# Nanobody design against a Thermococcus HPr domain-containing protein

Target sequence: MKIRKKVVVKNPEGLHARPASELVKALLGVSSEVYIVYKGMKANAKSILNILSLGVDPGAEVEVIVSGEDAEKVIEIVEGILDGEAKK

Starting nanobody, numbered sequentially along the chain: QVQLVESGGGLVQAGGSLRLSCAASGRTDGVVLMAWFRQAPGKEREFVAAVFRNGSTFYADSVKGRFTISRDNAKNTVFLQMNSLKPEDTAVYYCAALVPYDNGDDVFFEEYWGQGTQVTVSS

Backbone model:
């Protein structure tokens, strides 16, 4: 199953240091492939280096691509972190 | 095809300083980011600092104000200046480099890692 969704990064820190670390931790053990696409670059969301390399600032729009059996659950996790609600 | 070799580790007393170096060789013209990670015994590898080709830097909260990352693009070398060292900074420090690659359909990032250098901070 593959979900492709455009998401505005509302997290006030964008996808820098702490939100990037939270995203990688949240995806630990997830079987789905997860990519974030920004400015033509497709970054593996399970790699903090990939995410930092994108340089996503607050308010930017990214595309989130999730492929796997748990894609619906995983896309919600990713959206929560991008929205700044990683801990609920 | 990037090889990374770390150096500069060692034993230092708390409050002291060390400077780590990471030399990159091979196909280095595509490297867009270089970074330091560390791993203490029994812990997960953690991000320390990163520097982009354009000079922008990022730091983990635990090292802000004490560590400085810099990059000499002409020599394909990244440095980590570690000041005010604490016993908690004891770890193997790893250098990493990121290279974009185009597989014909998408542009991805390929990661290269060094073998690490030991830093030990005694109290």
């Amino acid at each position: 199953m593959k979900i492709r969704k455009k998401v505005v990064v509302k997290n006030p820190e964008g996808l820098h240091a702490r939100p990037a670390s939270e995203l990688v931790k949240a995806l630990l053990g997830v079987s789905s492939e997860v990519y974030i696409v920004y400015k033509g670059m497709k970054a593996n969301a399970k790699s903090i280096l990939n995410i930092l390399s994108l340089g996503v600032d607050p308010g930017a729009e990214v595309e989130v691509i999730v492929s796997g059996e748990d894609a619906e659950k995983v896309i919600e996790i990713v959206e929560g972190i991008l929205d700044g609600e990683a801990k609920k | 095809q990037v090889q990374l070799v770390e150096s500069g580790g060692g034993l230092v007393q708390a409050g002291g300083s060390l400077r780590l170096s990471c030399a990159a060789s091979g196909r280095t013209d595509g490297v867009v980011l270089m970074a330091w990670f560390r791993q203490a015994p029994g812990k997960e590898r953690e991000f320390v600092a990163a520097v982009f080709r354009n000079g922008s830097t990022f730091y983990a909260d635990s090292v802000k104000g004490r560590f400085t990352i810099s990059r000499d693009n002409a020599k394909n070398t990244v440095f980590l200046q570690m000041n005010s060292l604490k016993p908690e900074d004891t770890a193997v420090y790893y250098c990493a480099a990121l290279v974009p690659y185009d597989n014909g359909d998408d542009v991805f990032f390929e990661e290269y890692w060094g073998q690490g250098t030991q830093v030990t901070v005694s109290s």

All structures and binding effects here are computed predictions rather than observations.

## CDR2 and CDR3 at the target helices

The first candidate is Ser56Arg in the binder's CDR2, where serine has no lasting target contact. The variant seems, by prediction, to bind about as strongly as the starting design, which remains the incumbent. Arginine hydrogen-bonds to target His16 and forms a salt bridge with target Asp57, but solvent may compete for these polar contacts.

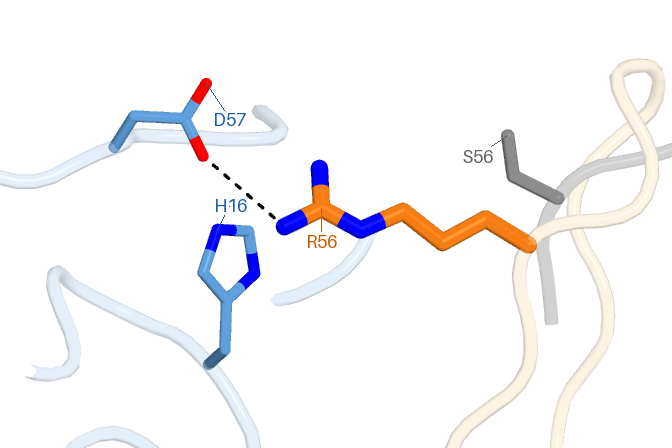
Ser56Arg near target His16 and Asp57, with the old side chain gray, the new one orange and target residues blue. These views use one predicted model apiece and draw its polar contacts as dashes; the text goes by what most predictions agree on, which may be fewer bonds.

Val107Phe and Phe109Ile come together in CDR3. Val107 touches target Met41 and pairs its backbone with target Lys42, while Phe109 rests against target Met41, Ala43, Asn50 and Ser53. Computed binding is weaker than the incumbent's. No reliable pose emerges, and neither mutation can be blamed individually.

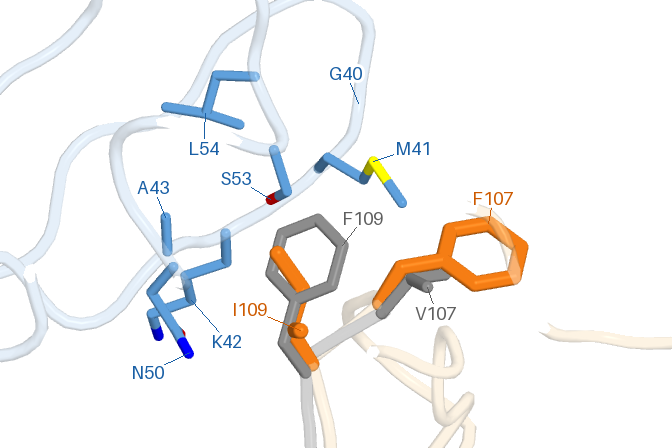
Val107Phe and Phe109Ile near target Met41, Lys42, Asn50 and Ser53.

Phe109Trp alone replaces that same ring. The model suggests that it leaves affinity far lower than before. Again the pose is uncertain; the indole may be too large for the site.

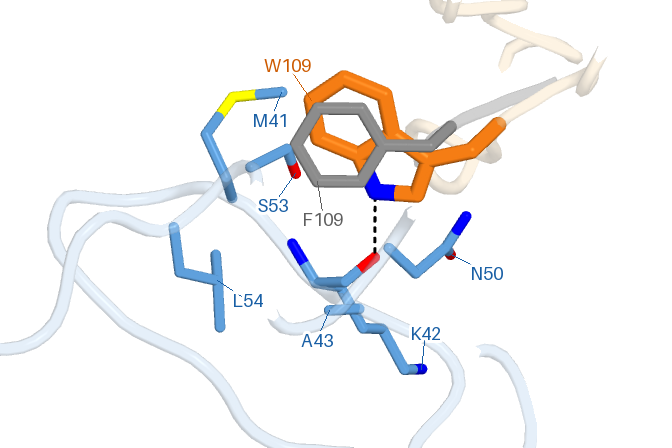
Phe109Trp near target Met41, Ala43, Asn50 and Ser53.

## CDR3 along the target strand

Leu33Ile changes a CDR1 residue touching target Leu49, and Asp106Tyr removes a CDR3 salt bridge with target Lys42. Affinity is estimated to be far higher, making this candidate the incumbent. Ile33 meets target Ser53, Tyr106 lies against target Val37 and Lys42, and binder Val107 adds a backbone hydrogen bond to target Gly40. Aromatic packing and longer backbone pairing plausibly outweigh the lost salt bridge, although the two mutations are not separated.

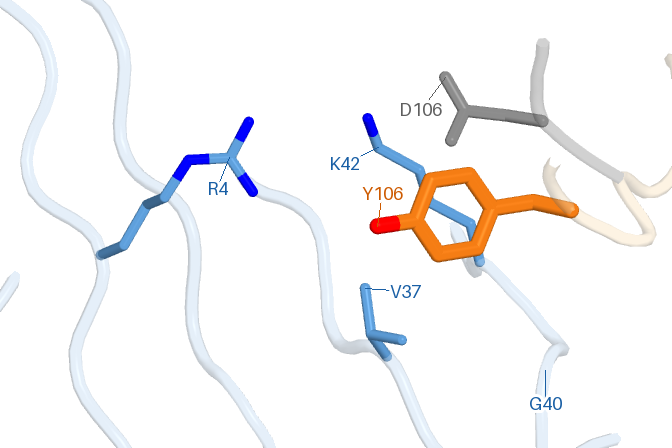
Asp106Tyr near target Arg4, Val37, Gly40 and Lys42.

Glu111Ile removes CDR3 hydrogen bonds to target Ser47 and Asn50. The modelled variant appears to bind about as strongly as the incumbent and is not kept. Isoleucine contacts target Leu49, perhaps trading polar bonds for comparable hydrophobic burial.

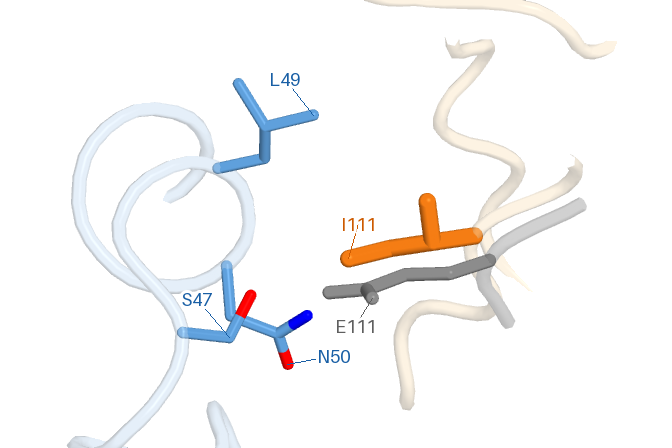
Glu111Ile near target Ser47, Leu49 and Asn50.

Val107Ile enlarges the residue that touches target Met41 and pairs with target Gly40 and Lys42. The predicted binding call is unchanged, so valine stays. All these contacts persist, probably because both branched side chains suit an extended backbone.

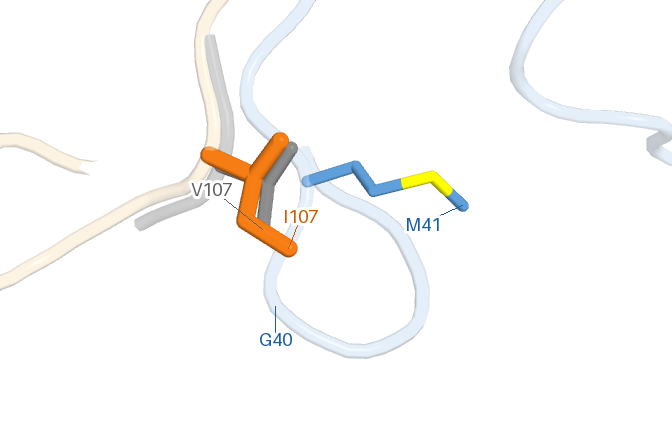
Val107Ile near target Gly40 and Met41.

The next candidate combines Phe58Val, Ala96Phe, Tyr106Met and Phe109Glu. On the target, the original residues respectively touch Ala17 and Leu52, graze Leu49, cover Val37 and Lys42, and meet Met41, Asn50 and Ser53. The model puts affinity far below the incumbent's. It finds no dependable pose. Losing three aromatic contacts and placing a charge beside methionine could both contribute.

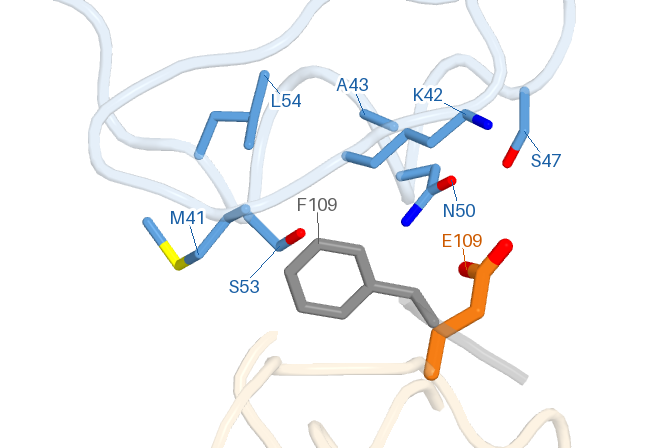
Phe109Glu near target Met41, Asn50, Ser53 and Leu54.

## CDR2 around target His16 and Leu52

Ser56Arg returns with Phe58His, Leu98Gly and Phe108Val. Ser56 has no stable partner, Phe58 touches target Ala17 and Leu52, and in CDR3, Leu98 meets target Leu49 and Phe108 meets target Lys42. Estimated affinity is higher than the incumbent's, and all four carry forward.

Arg56 pairs with target Asp57, and His58 rests on target His16 and Leu52. Gly98 and Val108 make only light contact, while the backbone of binder Phe109 gains a hydrogen bond to target Asn50. Smaller side chains may let the loops settle differently. Ser56Arg was neutral alone, so the gain probably involves the other mutations.

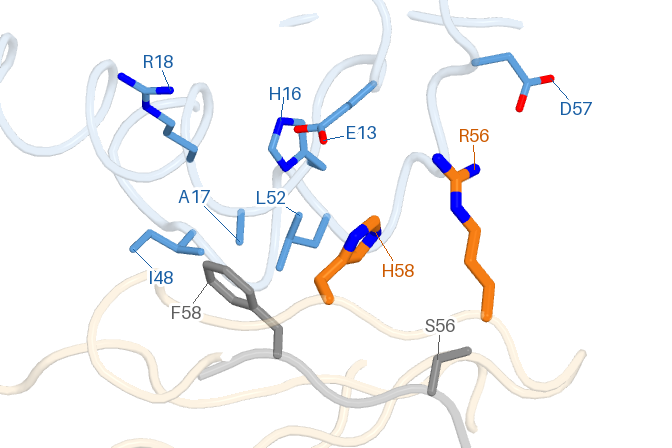
Ser56Arg and Phe58His near target His16, Ala17, Leu52 and Asp57.

Tyr59Ile accompanies Phe109Trp. Tyr59 in CDR2 grazes target Ala17, while Phe109 now touches target Met41, Ser53 and Leu54 and bonds to Asn50. The variant is predicted to bind less strongly than the incumbent. Ile59 still grazes target Ala17, but Trp109 keeps only target Ser53, again suggesting that the larger ring fits poorly.

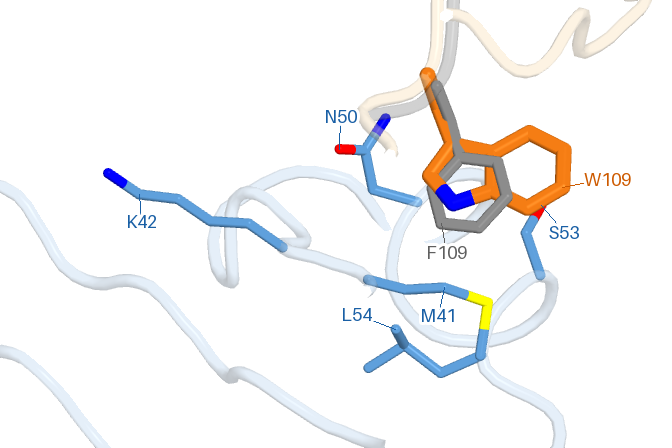
Phe109Trp near target Met41, Asn50, Ser53 and Leu54.

Phe52Leu shrinks a binder CDR2 residue that rests on the target's own Leu52. Computed binding improves, and this candidate becomes the incumbent. The new leucine only brushes target Leu52 and Gly55, but binder Arg56 gains a hydrogen bond to the backbone of target Glu13, and binder Val108 packs against target Lys42. Removing the ring may let neighboring residues seat better.

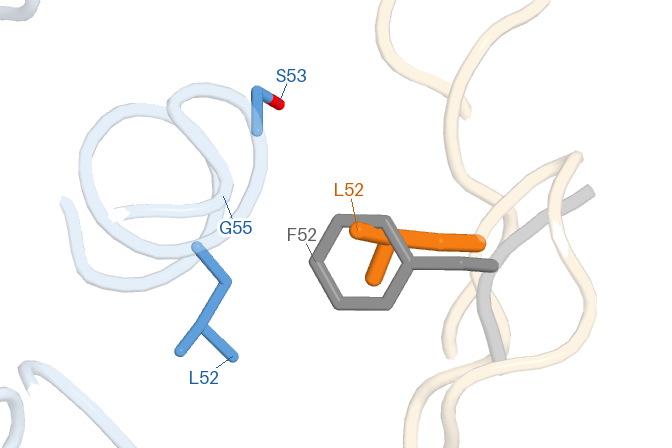
Binder Phe52Leu near target Leu52, Ser53 and Gly55.

## CDR1 and the CDR3 loop

Asp29Ser alters a CDR1 residue with no persistent target contact. The model leaves affinity where it was, and the incumbent stays. Serine finds no partner either, so the lost charge probably matters little.

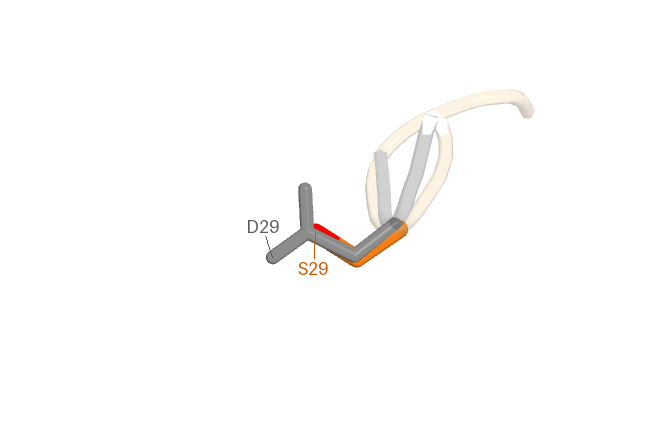
Asp29Ser, with no target residue close enough to draw.

Asp105Gly changes a CDR3 residue that also lacks a stable partner. Estimated affinity is close to the incumbent's, and aspartate is retained. Glycine makes no lasting contact, and any added flexibility seems tolerated.

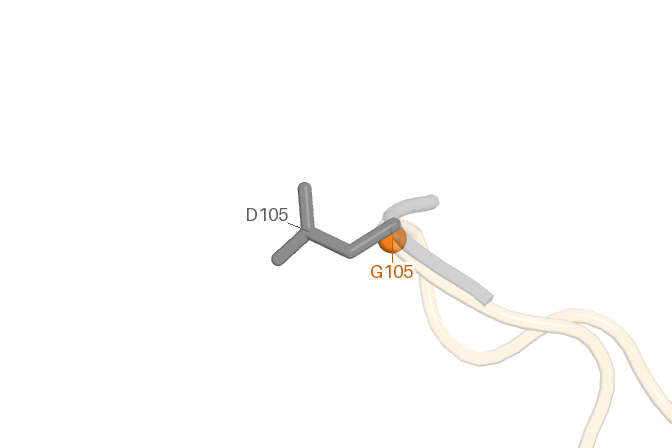
Asp105Gly, with no target residue within drawing range.

Phe109Tyr adds a hydroxyl to the ring lying against target Met41, Ser53 and Leu54. The modelled variant appears to bind less strongly than the incumbent. Tyrosine hydrogen-bonds to the backbone of target Ser53, but loses the Leu54 contact and the backbone bond to Asn50. The hydroxyl may displace the ring from its preferred seat.

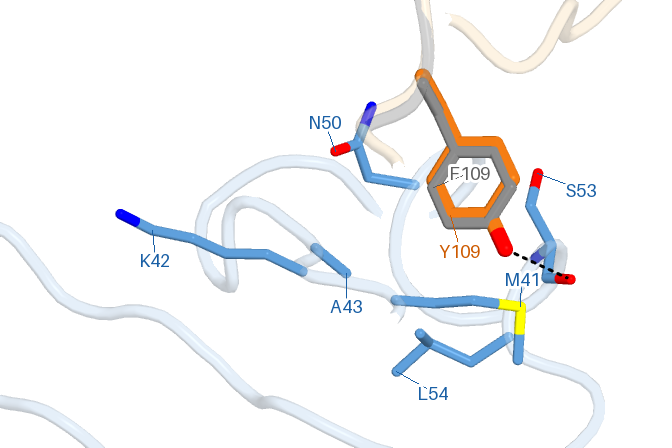
Phe109Tyr near target Met41, Asn50, Ser53 and Leu54.

## The CDR loops around target Met41 and Ser53

Leu52Ser is paired with Val107Ile. Binder Leu52 brushes target Leu52 and Gly55, and Val107 lies along target Gly40 to Lys42. The predicted binding call is unchanged, so neither is kept. Ser52 loses contact while Ile107 preserves valine's, suggesting that the earlier gain at position 52 came from removing bulk.

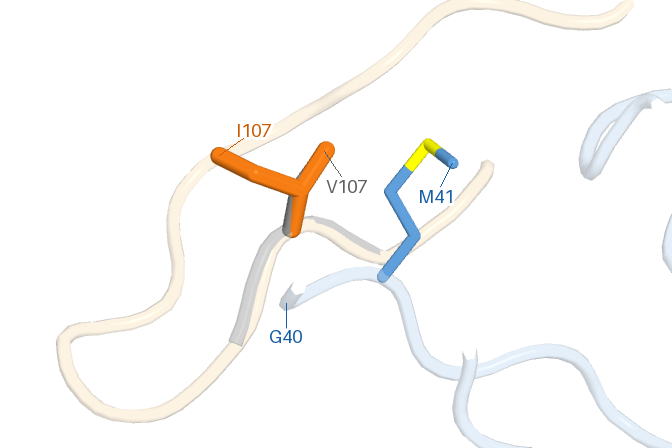
Val107Ile beside target Gly40 and Met41.

Leu52Ala and Val107Ile change those same contacts, joined by Val108Glu and Glu111Val. Val108 touches target Lys42, while Glu111 bonds to target Ser47 and Asn50 and touches Leu49. The model suggests affinity stays level, and the incumbent holds. Ala52 loses contact, Ile107 behaves as before, Glu108 forms a salt bridge with target Lys42, and Val111 keeps only target Leu49. Gains and losses may cancel.

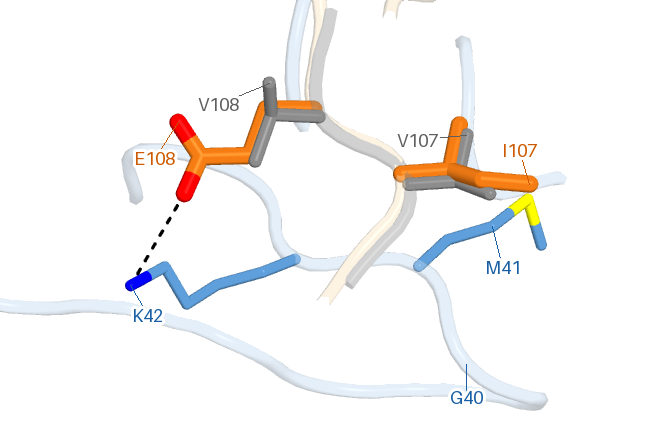
Val107Ile and Val108Glu near target Gly40, Met41 and Lys42.

Val32Phe, Tyr59Leu, Tyr106Arg and Phe109His come together. Val32 in CDR1 grazes target Ser53, and Tyr59 grazes target Ala17. Tyr106 covers target Val37 and Lys42, and Phe109 meets target Met41, Ser53 and Leu54. Estimated affinity is far lower than the incumbent's.

Phe32 packs against target Ser53 and Leu59 changes little. Arg106 brings a positive charge near target Arg4, His109 bonds to target Ser53 but loses Leu54, and the binder's backbone bond to target Gly40 disappears. Repulsion and poorer hydrophobic packing are plausible causes, though neither is isolated.

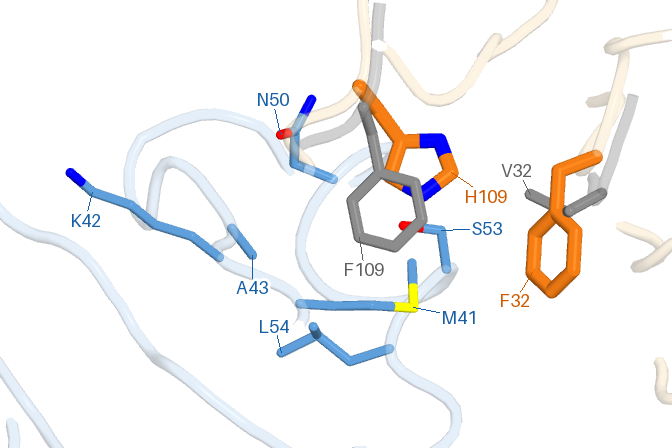
Val32Phe and Phe109His near target Met41, Asn50, Ser53 and Leu54.

Val107Ile is tried alone again, at the residue lying along target Gly40 to Lys42. The variant is predicted to bind about as strongly as the incumbent and is not adopted. Contacts are identical, so the extra carbon apparently adds little.

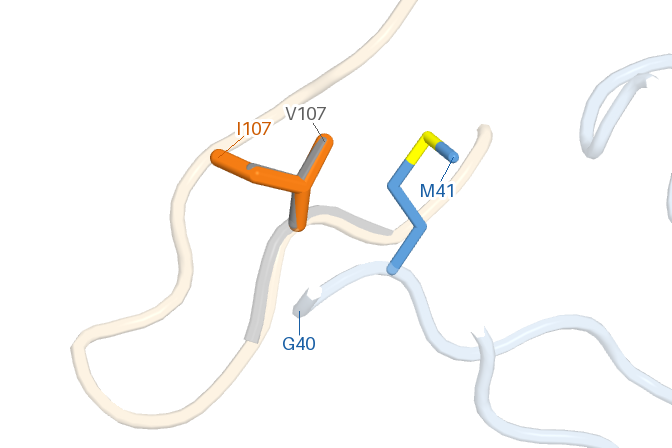
Val107Ile next to target Gly40 and Met41.

Gly30Asn adds a side chain at a CDR1 position with no regular target contact. Computed binding is unchanged, and glycine stays. Asparagine likewise finds no partner, probably because it lies too far from the target.

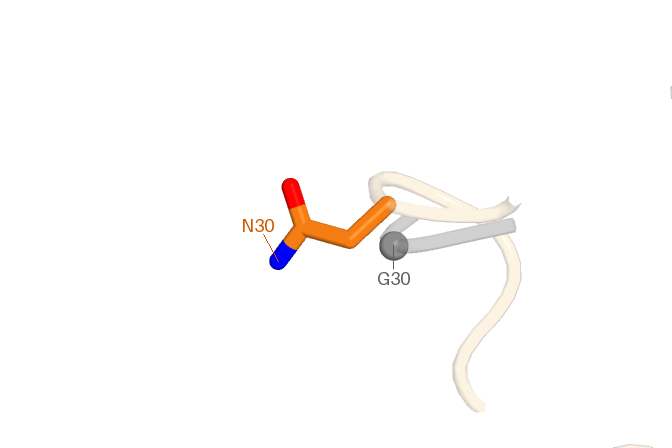
Gly30Asn, with no target residue near enough to show.

## What the target wants from a binder

The best design carries Leu33Ile, Phe52Leu, Ser56Arg, Phe58His, Leu98Gly, Asp106Tyr and Phe108Val. It is predicted to bind far better than the start, with a confidently modelled interface.

Final sequence: QVQLVESGGGLVQAGGSLRLSCAASGRTDGVVIMAWFRQAPGKEREFVAAVLRNGRTHYADSVKGRFTISRDNAKNTVFLQMNSLKPEDTAVYYCAAGVPYDNGDYVVFEEYWGQGTQVTVSS

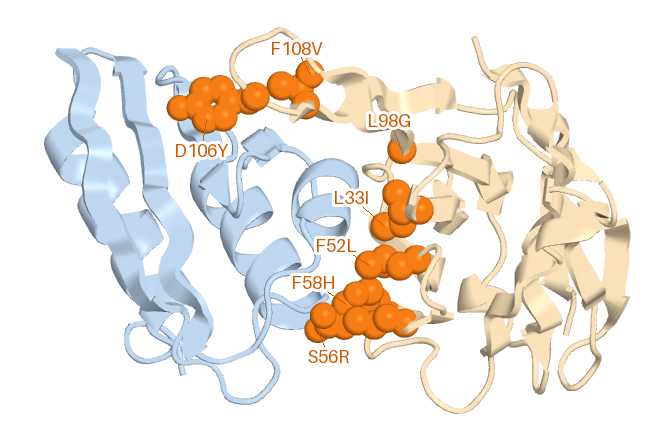
The final complex, with the target pale blue, the binder pale orange and side chains that differ from the start as orange spheres.

The predictions favor a CDR3 that runs along target Gly40 to Lys42, with tyrosine at binder position 106, valine or isoleucine at 107, and phenylalanine at 109 against target Met41, Ser53 and Leu54. Every candidate replacing Phe109 fares worse, including the single changes to tryptophan and tyrosine. Binder positions 108 and 111 appear to accept either glutamate or a branched hydrophobic residue.

Binder Ile33, Phe37 and Phe47 supply hydrophobic cover for target Ile48, Leu49 and Leu52. Nearby, binder His58 meets target His16, Arg56 bonds to the backbone of target Glu13, and Asp61 pairs with target Arg18, though their individual worth is unresolved. The substitutions tried at binder positions 29, 30 and 105 make little predicted difference.

The predictions favor something smaller than phenylalanine at binder position 52. They argue against enlarging Phe109 or making it polar and, more tentatively, against a positive charge at position 106 near target Arg4.